The binder covers a mostly helical surface of a chromosome partitioning ATPase-like protein from Methanosarcinaceae, where exposed isoleucines and leucines lie among polar and charged side chains. All structures and outcomes described here are computed predictions, untested by experiment.

Target sequence: MSFTLAVHSSKGGTGKTSIAINLAGAYASEGYNVCLLDFDFKAPSFTNFFKIKPRYWINDVLHDRCSIKDAVNDISNDFETSGHLYVGLTDPDIESIREISSKDRDWQSKALRYLIRAKKELIDSGIDIVILDTSPGIDYESINAVATSDYIAVVVKQNYTCIKSTEQVIDGIYNILHKNCAIIENMCHDGYLYPKNSKNQNTPVIESIPCMCDITAKTDNDLIVFSEPDHVFSRAMYKISQNIIQSS

Starting binder, a helical miniprotein of 92 residues: GYEEEEEAIEAAEELIEMLENYDTDRRRIRRLARIIVKYILENPGENADLFLDLMFLMYKYYNSPDFDDDDRQELIDMLREFIRRVRRRMRR

Here is the predicted structure of the unmutated complex.
Amino acid sequence: MSFTLAVHSSKGGTGKTSIAINLAGAYASEGYNVCLLDFDFKAPSFTNFFKIKPRYWINDVLHDRCSIKDAVNDISNDFETSGHLYVGLTDPDIESIREISSKDRDWQSKALRYLIRAKKELIDSGIDIVILDTSPGIDYESINAVATSDYIAVVVKQNYTCIKSTEQVIDGIYNILHKNCAIIENMCHDGYLYPKNSKNQNTPVIESIPCMCDITAKTDNDLIVFSEPDHVFSRAMYKISQNIIQSS
Amino acid sequence: GYEEEEEAIEAAEELIEMLENYDTDRRRIRRLARIIVKYILENPGENADLFLDLMFLMYKYYNSPDFDDDDRQELIDMLREFIRRVRRRMRR
């Protein structure tokens, strides 16, 4: 079985990236061949998590300078896993961020085609699960990533604005694209309840993750599902991973 | 065959008619948009640029009180261009 998961949010600052990285770790620990891609082009952060000097960036794939296979890096040997974990990084250089941010619709349409091809190449090479850590919001690159995904895990921080903007993205984007999606509530405080909304009554909340100061990325070992497998956060990642597999 | 092309054209024609008549059946509009989007994503070639236009206009339609007659006409024009492109492909 193979599928593509987009980890998305309507707003920045939701902890989306930590969830995406640790879901990738959870799937790899469960025996899957996983490819995790940095698609947050406005705030690329994978170079902070992974100590890799990539030969090619995801940027290069979207410019048709290389195949996706050239841009992914096998990091399986760094962890105790029965599966495999590959990672593709986006260039954090400020000029590269500005370049991608300046791209127009026509460029982004070509990038959509390259992403579709890249997904197929990964599946044909034996990847079971592709995880896209997407840009927040509804910009061109996030819509392209969602469009090429089979399942959307949307991360919501418990505040009114984030909840409301998430409802808009579900209704205006995911539902138009006919995507299976689920809500992950992050940074939850005691007694908070996700507001009832008739538009979202059919979108399940599959996990609520408490606010934990020790989830912040650690300097050299930031895959918490491997370093602290019994931690509340890690247990949540395994529960999310199982729910998505059973739902897909 | 041209079954997928014909289905996509019919969906776009019906959506144009609904927009021109100010028909507010939001579920029917969504179903028609899904057919068009599915076709574009399965046949991205020259139609990929229309995907993003459609998605932004549909987002605004569902979520923005500022969706106005200029936006409506832009959506209609984009759907007419989509139909022209698919018909041209069928003739090749």
């Amino acid at each position: 079985m193979s599928f593509t998961l987009a980890v998305h949010s309507s707003k920045g600052g939701t902890g989306k990236t930590s969830i995406a990285i640790n879901l990738a770790g959870a799937y790899a620990s469960e025996g899957y061949n996983v490819c995790l891609l940095d698609f947050d082009f406005k705030a690329p952060s994978f170079t902070n998590f992974f100590k890799i000097k990539p030969r090619y960036w995801i940027n290069d794939v979207l410019h048709d300078r290389c195949s996706i296979k050239d841009a992914v890096n096998d990091i399986s040997n760094d962890f105790e896993t029965s599966g495999h974990l590959y990672v593709g990084l986006t260039d954090p250089d400020i000029e590269s961020i500005r370049e991608i941010s300046s791209k127009d619709r026509d460029w982004q349409s070509k990038a959509l085609r390259y992403l579709i091809r890249a997904k197929k190449e990964l599946i044909d090479s034996g990847i079971d699960i592709v995880i896209l850590d997407t840009s927040p919001g509804i910009d061109y690159e996030s819509i392209n990533a969602v469009a090429t995904s089979d399942y959307i895990a949307v991360v919501v921080k418990q505040n009114y604005t984030c909840i409301k903007s998430t409802e808009q993205v579900i209704d205006g984007i995911y539902n138009i694209l006919h995507k299976n999606c689920a809500i992950i509530e992050n940074m939850c405080h005691d007694g908070y309840l996700y507001p009832k909304n008739s538009k979202n009554q059919n979108t399940p909340v599959i996990e609520s993750i408490p606010c934990m100061c020790d989830i912040t990325a650690k300097t050299d070992n930031d895959l918490i599902v491997f370093s602290e497998p019994d931690h509340v956060f890690s247990r949540a990642m395994y529960k999310i991973s199982q729910n998505i597999i059973q739902s897909s | 065959g041209y079954e997928e092309e014909e289905e996509a054209i019919e969906a776009a024609e019906e959506l144009i008619e609904m927009l021109e008549n100010y028909d507010t059946d939001r579920r029917r509009i969504r179903r028609l948009a899904r057919i068009i989007v599915k076709y574009i994503l399965e046949n991205p070639g020259e139609n990929a640029d229309l995907f993003l236009d459609l998605m932004f206009l549909m987002y605004k339609y569902y979520n923005s009180p500022d969706f106005d007659d200029d936006d409506r006409q832009e959506l209609i024009d984009m759907l007419r261009e989509f139909i022209r492109r698919v018909r041209r492909r069928m003739r090749r």

Each variant is compared with the baseline, the best design up to that point.

The bottom line on L52F is improved predicted binding. On helix 3 of the binder, Leu52 lies against the target's Arg105, Gln108, Tyr140 and Ile143. Phenylalanine keeps these neighbors and adds Ser109 and Asn144, so its ring probably fills the site more completely. L52F enters the baseline.

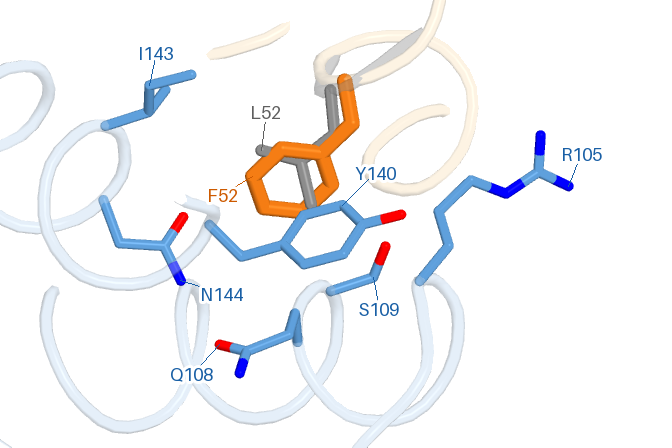
L52F, with the old side chain gray, the new one orange, and target residues including Ser109, Tyr140 and Asn144 blue. Only one of the repeated predictions is pictured each time, with dashes for its possible hydrogen bonds; a bond that most other predictions lack is treated as absent in the text.

In this model, R34K appears to leave the binder far worse at binding. Arg34, on helix 2, hydrogen-bonds to the backbone of target Asn175 and rests against Ile176 and His178. Lysine only grazes them, suggesting that arginine's reach and broad guanidinium group matter beyond its charge.

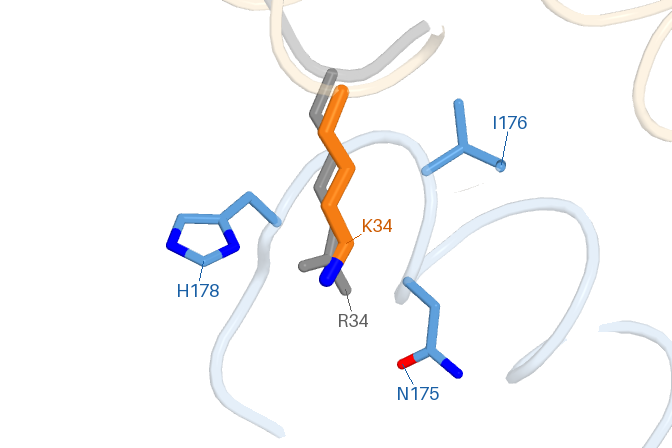
R34K beside target Asn175, Ile176 and His178.

Relative to the baseline, R30H is predicted to be a much weaker binder. Like Arg30, the histidine on helix 2 touches target Asn175 and Ile176, and it adds a hydrogen bond to the backbone of Asp171. These contacts do not explain the loss.

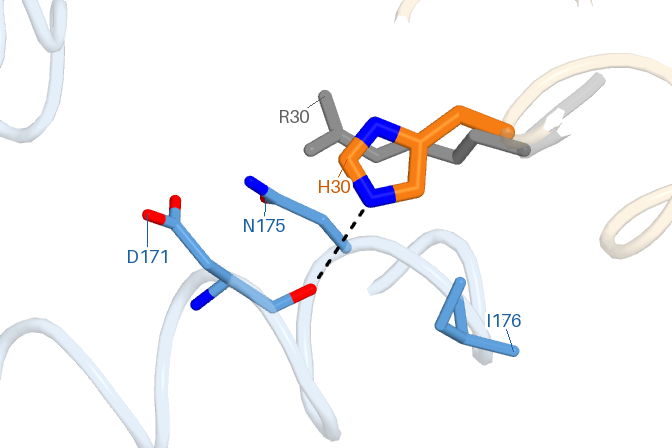
R30H beside target Asp171, Asn175 and Ile176.

The modelled grip of the Y59W variant loosens sharply. Tyr59, on helix 3, meets target Ile138, Gln168, Gly172 and Ile173. Tryptophan trades Ile138 and Gln168 for Ile176, while the binder's Arg30 and Arg34 lose their hold on that isoleucine. The bulky ring may crowd them out.

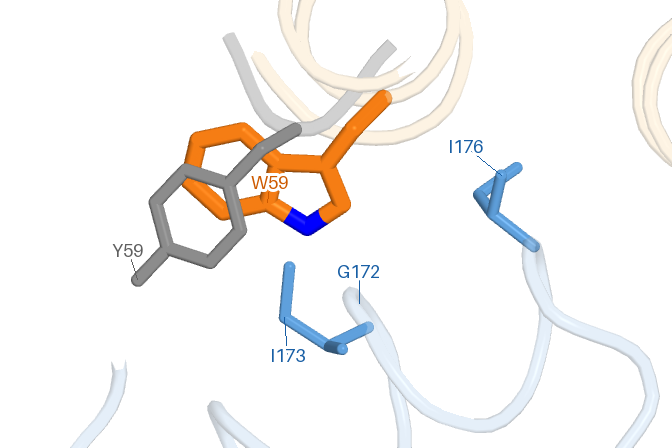
Y59W near target Gly172, Ile173 and Ile176, with the old binder laid onto the new pose.

For F52W, the prediction is far poorer binding. Tryptophan retains the target's Tyr140, Ile143 and Asn144 but gives up Arg105, Gln108 and Ser109. It seems too large to sit between the two helices as phenylalanine does.

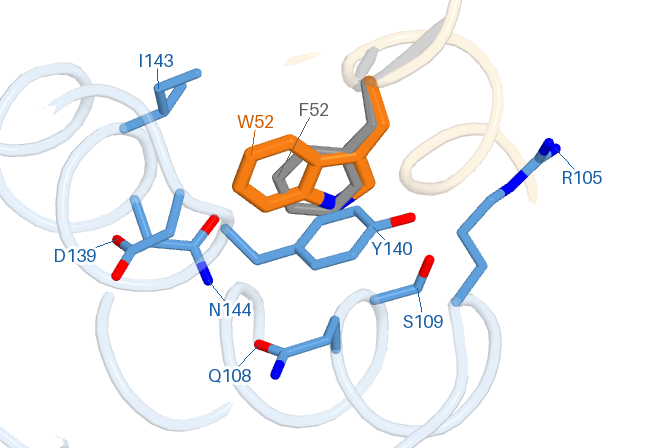
F52W among target residues including Arg105, Gln108, Ser109 and Tyr140.

L41F appears in the model to make the binder worse at binding. Leu41, on helix 2, touches target Ala147, and phenylalanine also reaches Leu112, Ile116 and Thr148. However, the binder's Pro44, Ala48 and Met58 lose contacts, and its Asp49 approaches the like-charged target Asp106. The local gain may come at the expense of the wider fit.

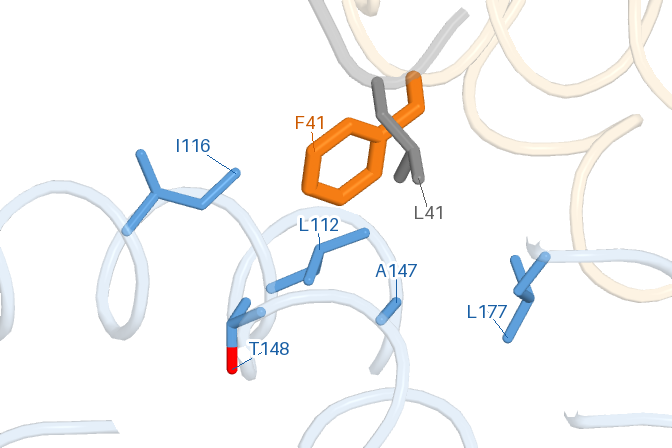
L41F beside target Leu112, Ile116, Ala147 and Thr148.

The variant combining F52R and M55L is a weaker binder in the prediction. Arg52 hydrogen-bonds to target Tyr140 but abandons the ring's other partners. Nearby on helix 3, Leu55 keeps target Ile176 and Leu177 but loses methionine's contact with Ile173. Packing thins at both sites, so neither mutation can be blamed alone.

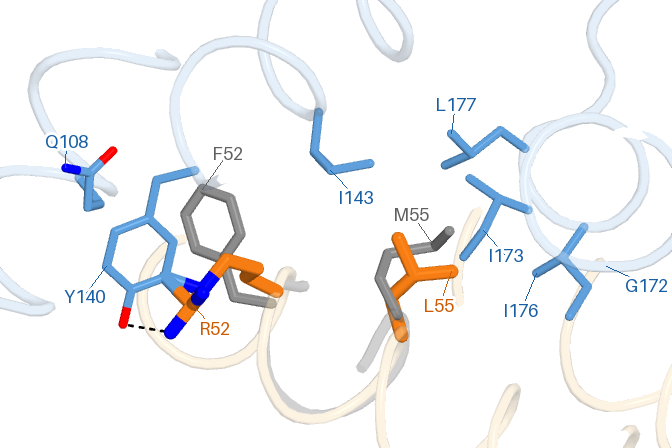
F52R and M55L with target residues including Tyr140, Ile173, Ile176 and Leu177.

With F56L, the computed grip loosens. Phe56, on helix 3, lies against the target's Tyr140 and Ile143, whereas leucine merely brushes Ile138 and Ile143. A shorter, nonaromatic side chain apparently cannot span the gap.

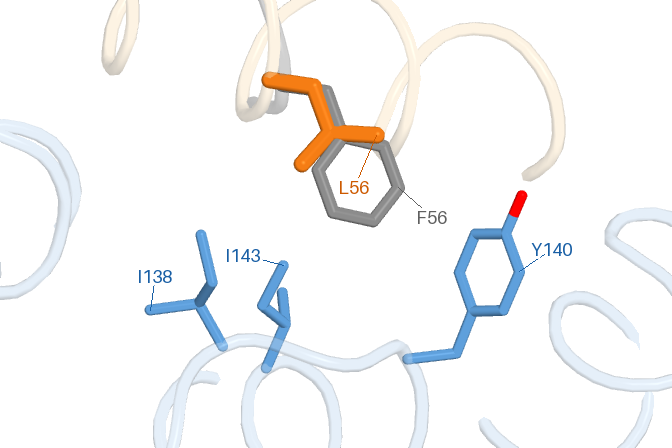
F56L near target Ile138, Tyr140 and Ile143.

M58A comes out with far poorer predicted binding. Met58, on helix 3, covers target Ile176, which alanine scarcely reaches, and the binder's Arg30 also loses contact with it. Uncovering this hydrophobic side chain is a plausible cause.

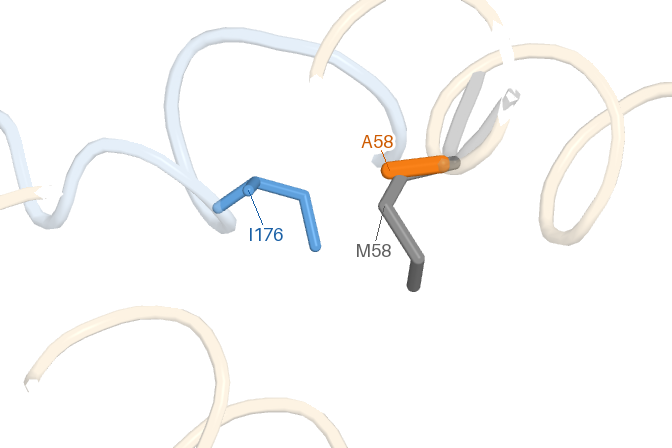
M58A beside target Ile176.

In this model, F56Y and N63T together leave the binder better at binding. Tyr56 preserves the ring's packing, adds target Ile138, and hydrogen-bonds to the backbone of Ile138 and Tyr140. Further along helix 3, Thr63 still touches target Gln168 but lacks asparagine's hydrogen bond to its backbone. The new tyrosine hydroxyl is an appealing explanation, but its effect is not isolated. Both mutations join the baseline.

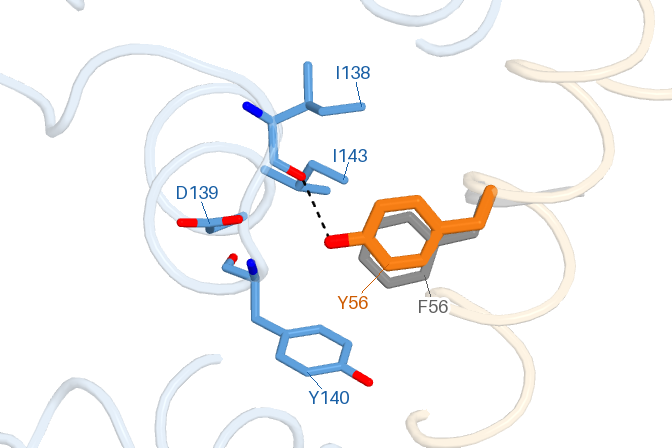
F56Y beside target Ile138, Asp139, Tyr140 and Ile143.

Against this baseline, L57M is predicted to be about equally effective. Neither side chain at this helix 3 position makes lasting contact with the target, consistent with the lack of effect. Leu57 stays.

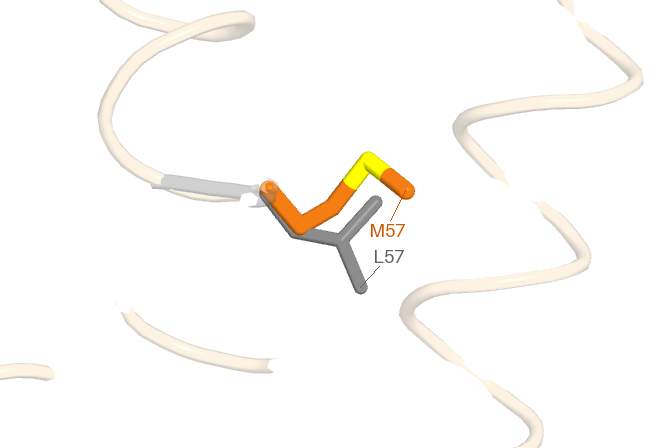
L57M, with no target residue close enough to be drawn.

The predicted grip of the Y59L variant tightens. Leucine leaves tyrosine's contacts with target Ile138, Gln168 and Gly172 and settles among Ile143, Ile173 and Ile176, a cluster likely to suit a compact hydrophobic group. The binder shifts as well: its Ala33 reaches Ile176 and its Arg34 gains a backbone hydrogen bond to His178, while its Leu41 and Pro44 lose contacts. The gain may owe something to this whole rearrangement. Y59L enters the baseline.

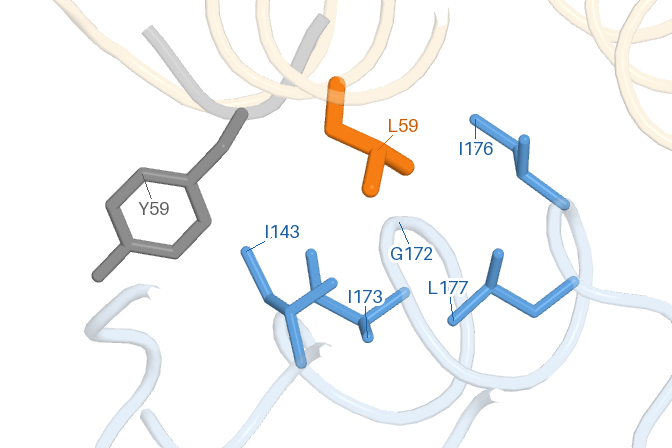
Y59L among target Ile143, Ile173 and Ile176, with the old binder laid onto the new pose.

The bottom line on R30H with F51Y is essentially unchanged predicted binding. Arg30 now forms a salt bridge with target Asp171, which histidine replaces with hydrogen bonds while still touching Ile176. Position 51, on helix 3, has no persistent target contact with either ring. The contrast with R30H alone could reflect the new pose or the accompanying mutation. Neither change is kept.

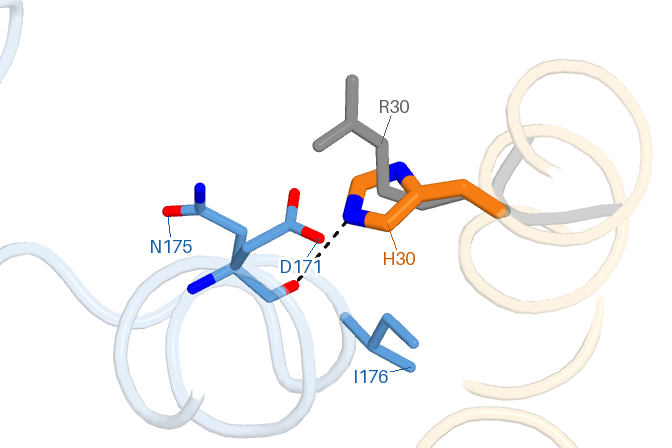
R30H near target Asp171, Asn175 and Ile176.

E74R appears to leave the modelled binder far worse at binding. Glu74, on helix 4, forms a salt bridge with target Arg105. Reversing the charge removes it and probably introduces repulsion. The binder moves, and its Arg34 and Val37 lose contacts around target Asn175, Ile176 and His178.

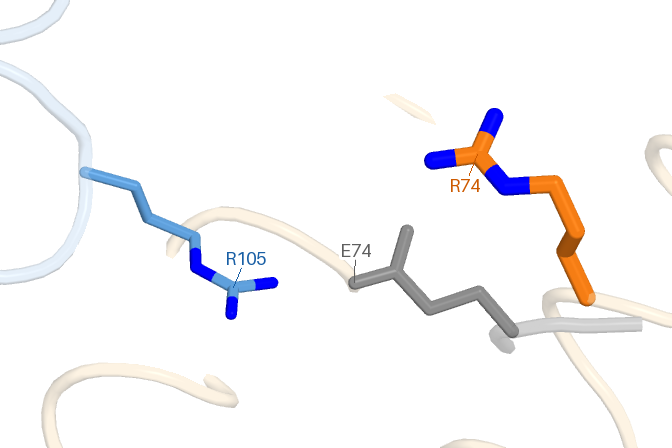
E74R near target Arg105.

Compared with the baseline, L59Q is expected to be a much weaker binder. Glutamine touches only target Gly172, leaving the isoleucines that Leu59 occupies. The pose changes, and the binder's Arg34 loses its hydrogen bond to the backbone of Asn175. A polar amide seems poorly suited to this hydrophobic cluster.

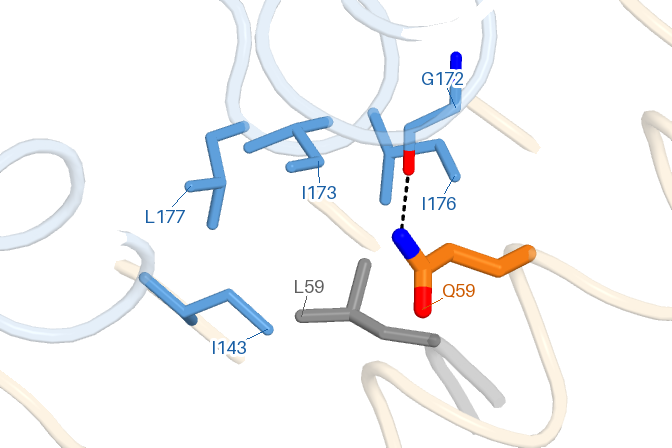
L59Q near target Ile143, Gly172, Ile173 and Ile176.

The best design carries L52F, F56Y, Y59L and N63T. It is predicted to bind far better than the starting design, with a confidently modelled interface.

Final sequence: GYEEEEEAIEAAEELIEMLENYDTDRRRIRRLARIIVKYILENPGENADLFFDLMYLMLKYYTSPDFDDDDRQELIDMLREFIRRVRRRMRR

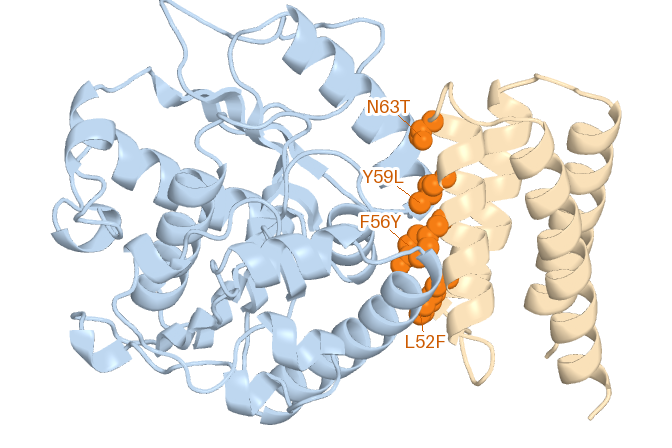
The final complex, with the target pale blue, the binder pale orange, and side chains that differ from the start as orange spheres.

The predictions favor a binder that covers the target's Ile143, Ile173, Ile176 and Leu177 with well-fitting hydrophobic groups. Leucine at binder position 59 is central, supported by Ala33, Val37, Met55 and Tyr62. Single aromatic rings are favored at binder positions 52 and 56. In the final pose, Phe52 has moved to the target's Ser109, Leu112, Arg113 and Ile116, while Tyr56 occupies its former site by Tyr140 and Ile143 and hydrogen-bonds to Asn144 and the backbone of Gln108.

Around this core, the predictions favor arginine at binder position 34, engaging target Asn175 and His178, and an acidic side chain at 74, facing Arg105. The binder's Asp53, Asp49 and Arg30 add salt bridges to Arg105, Arg113 and Asp171, respectively. The changes to avoid, at least in the poses where they are modelled, are extra bulk at 41, tryptophan at 52 or 59, smaller side chains at 56 or 58, lysine at 34, a polar amide at 59, and positive charge at 74.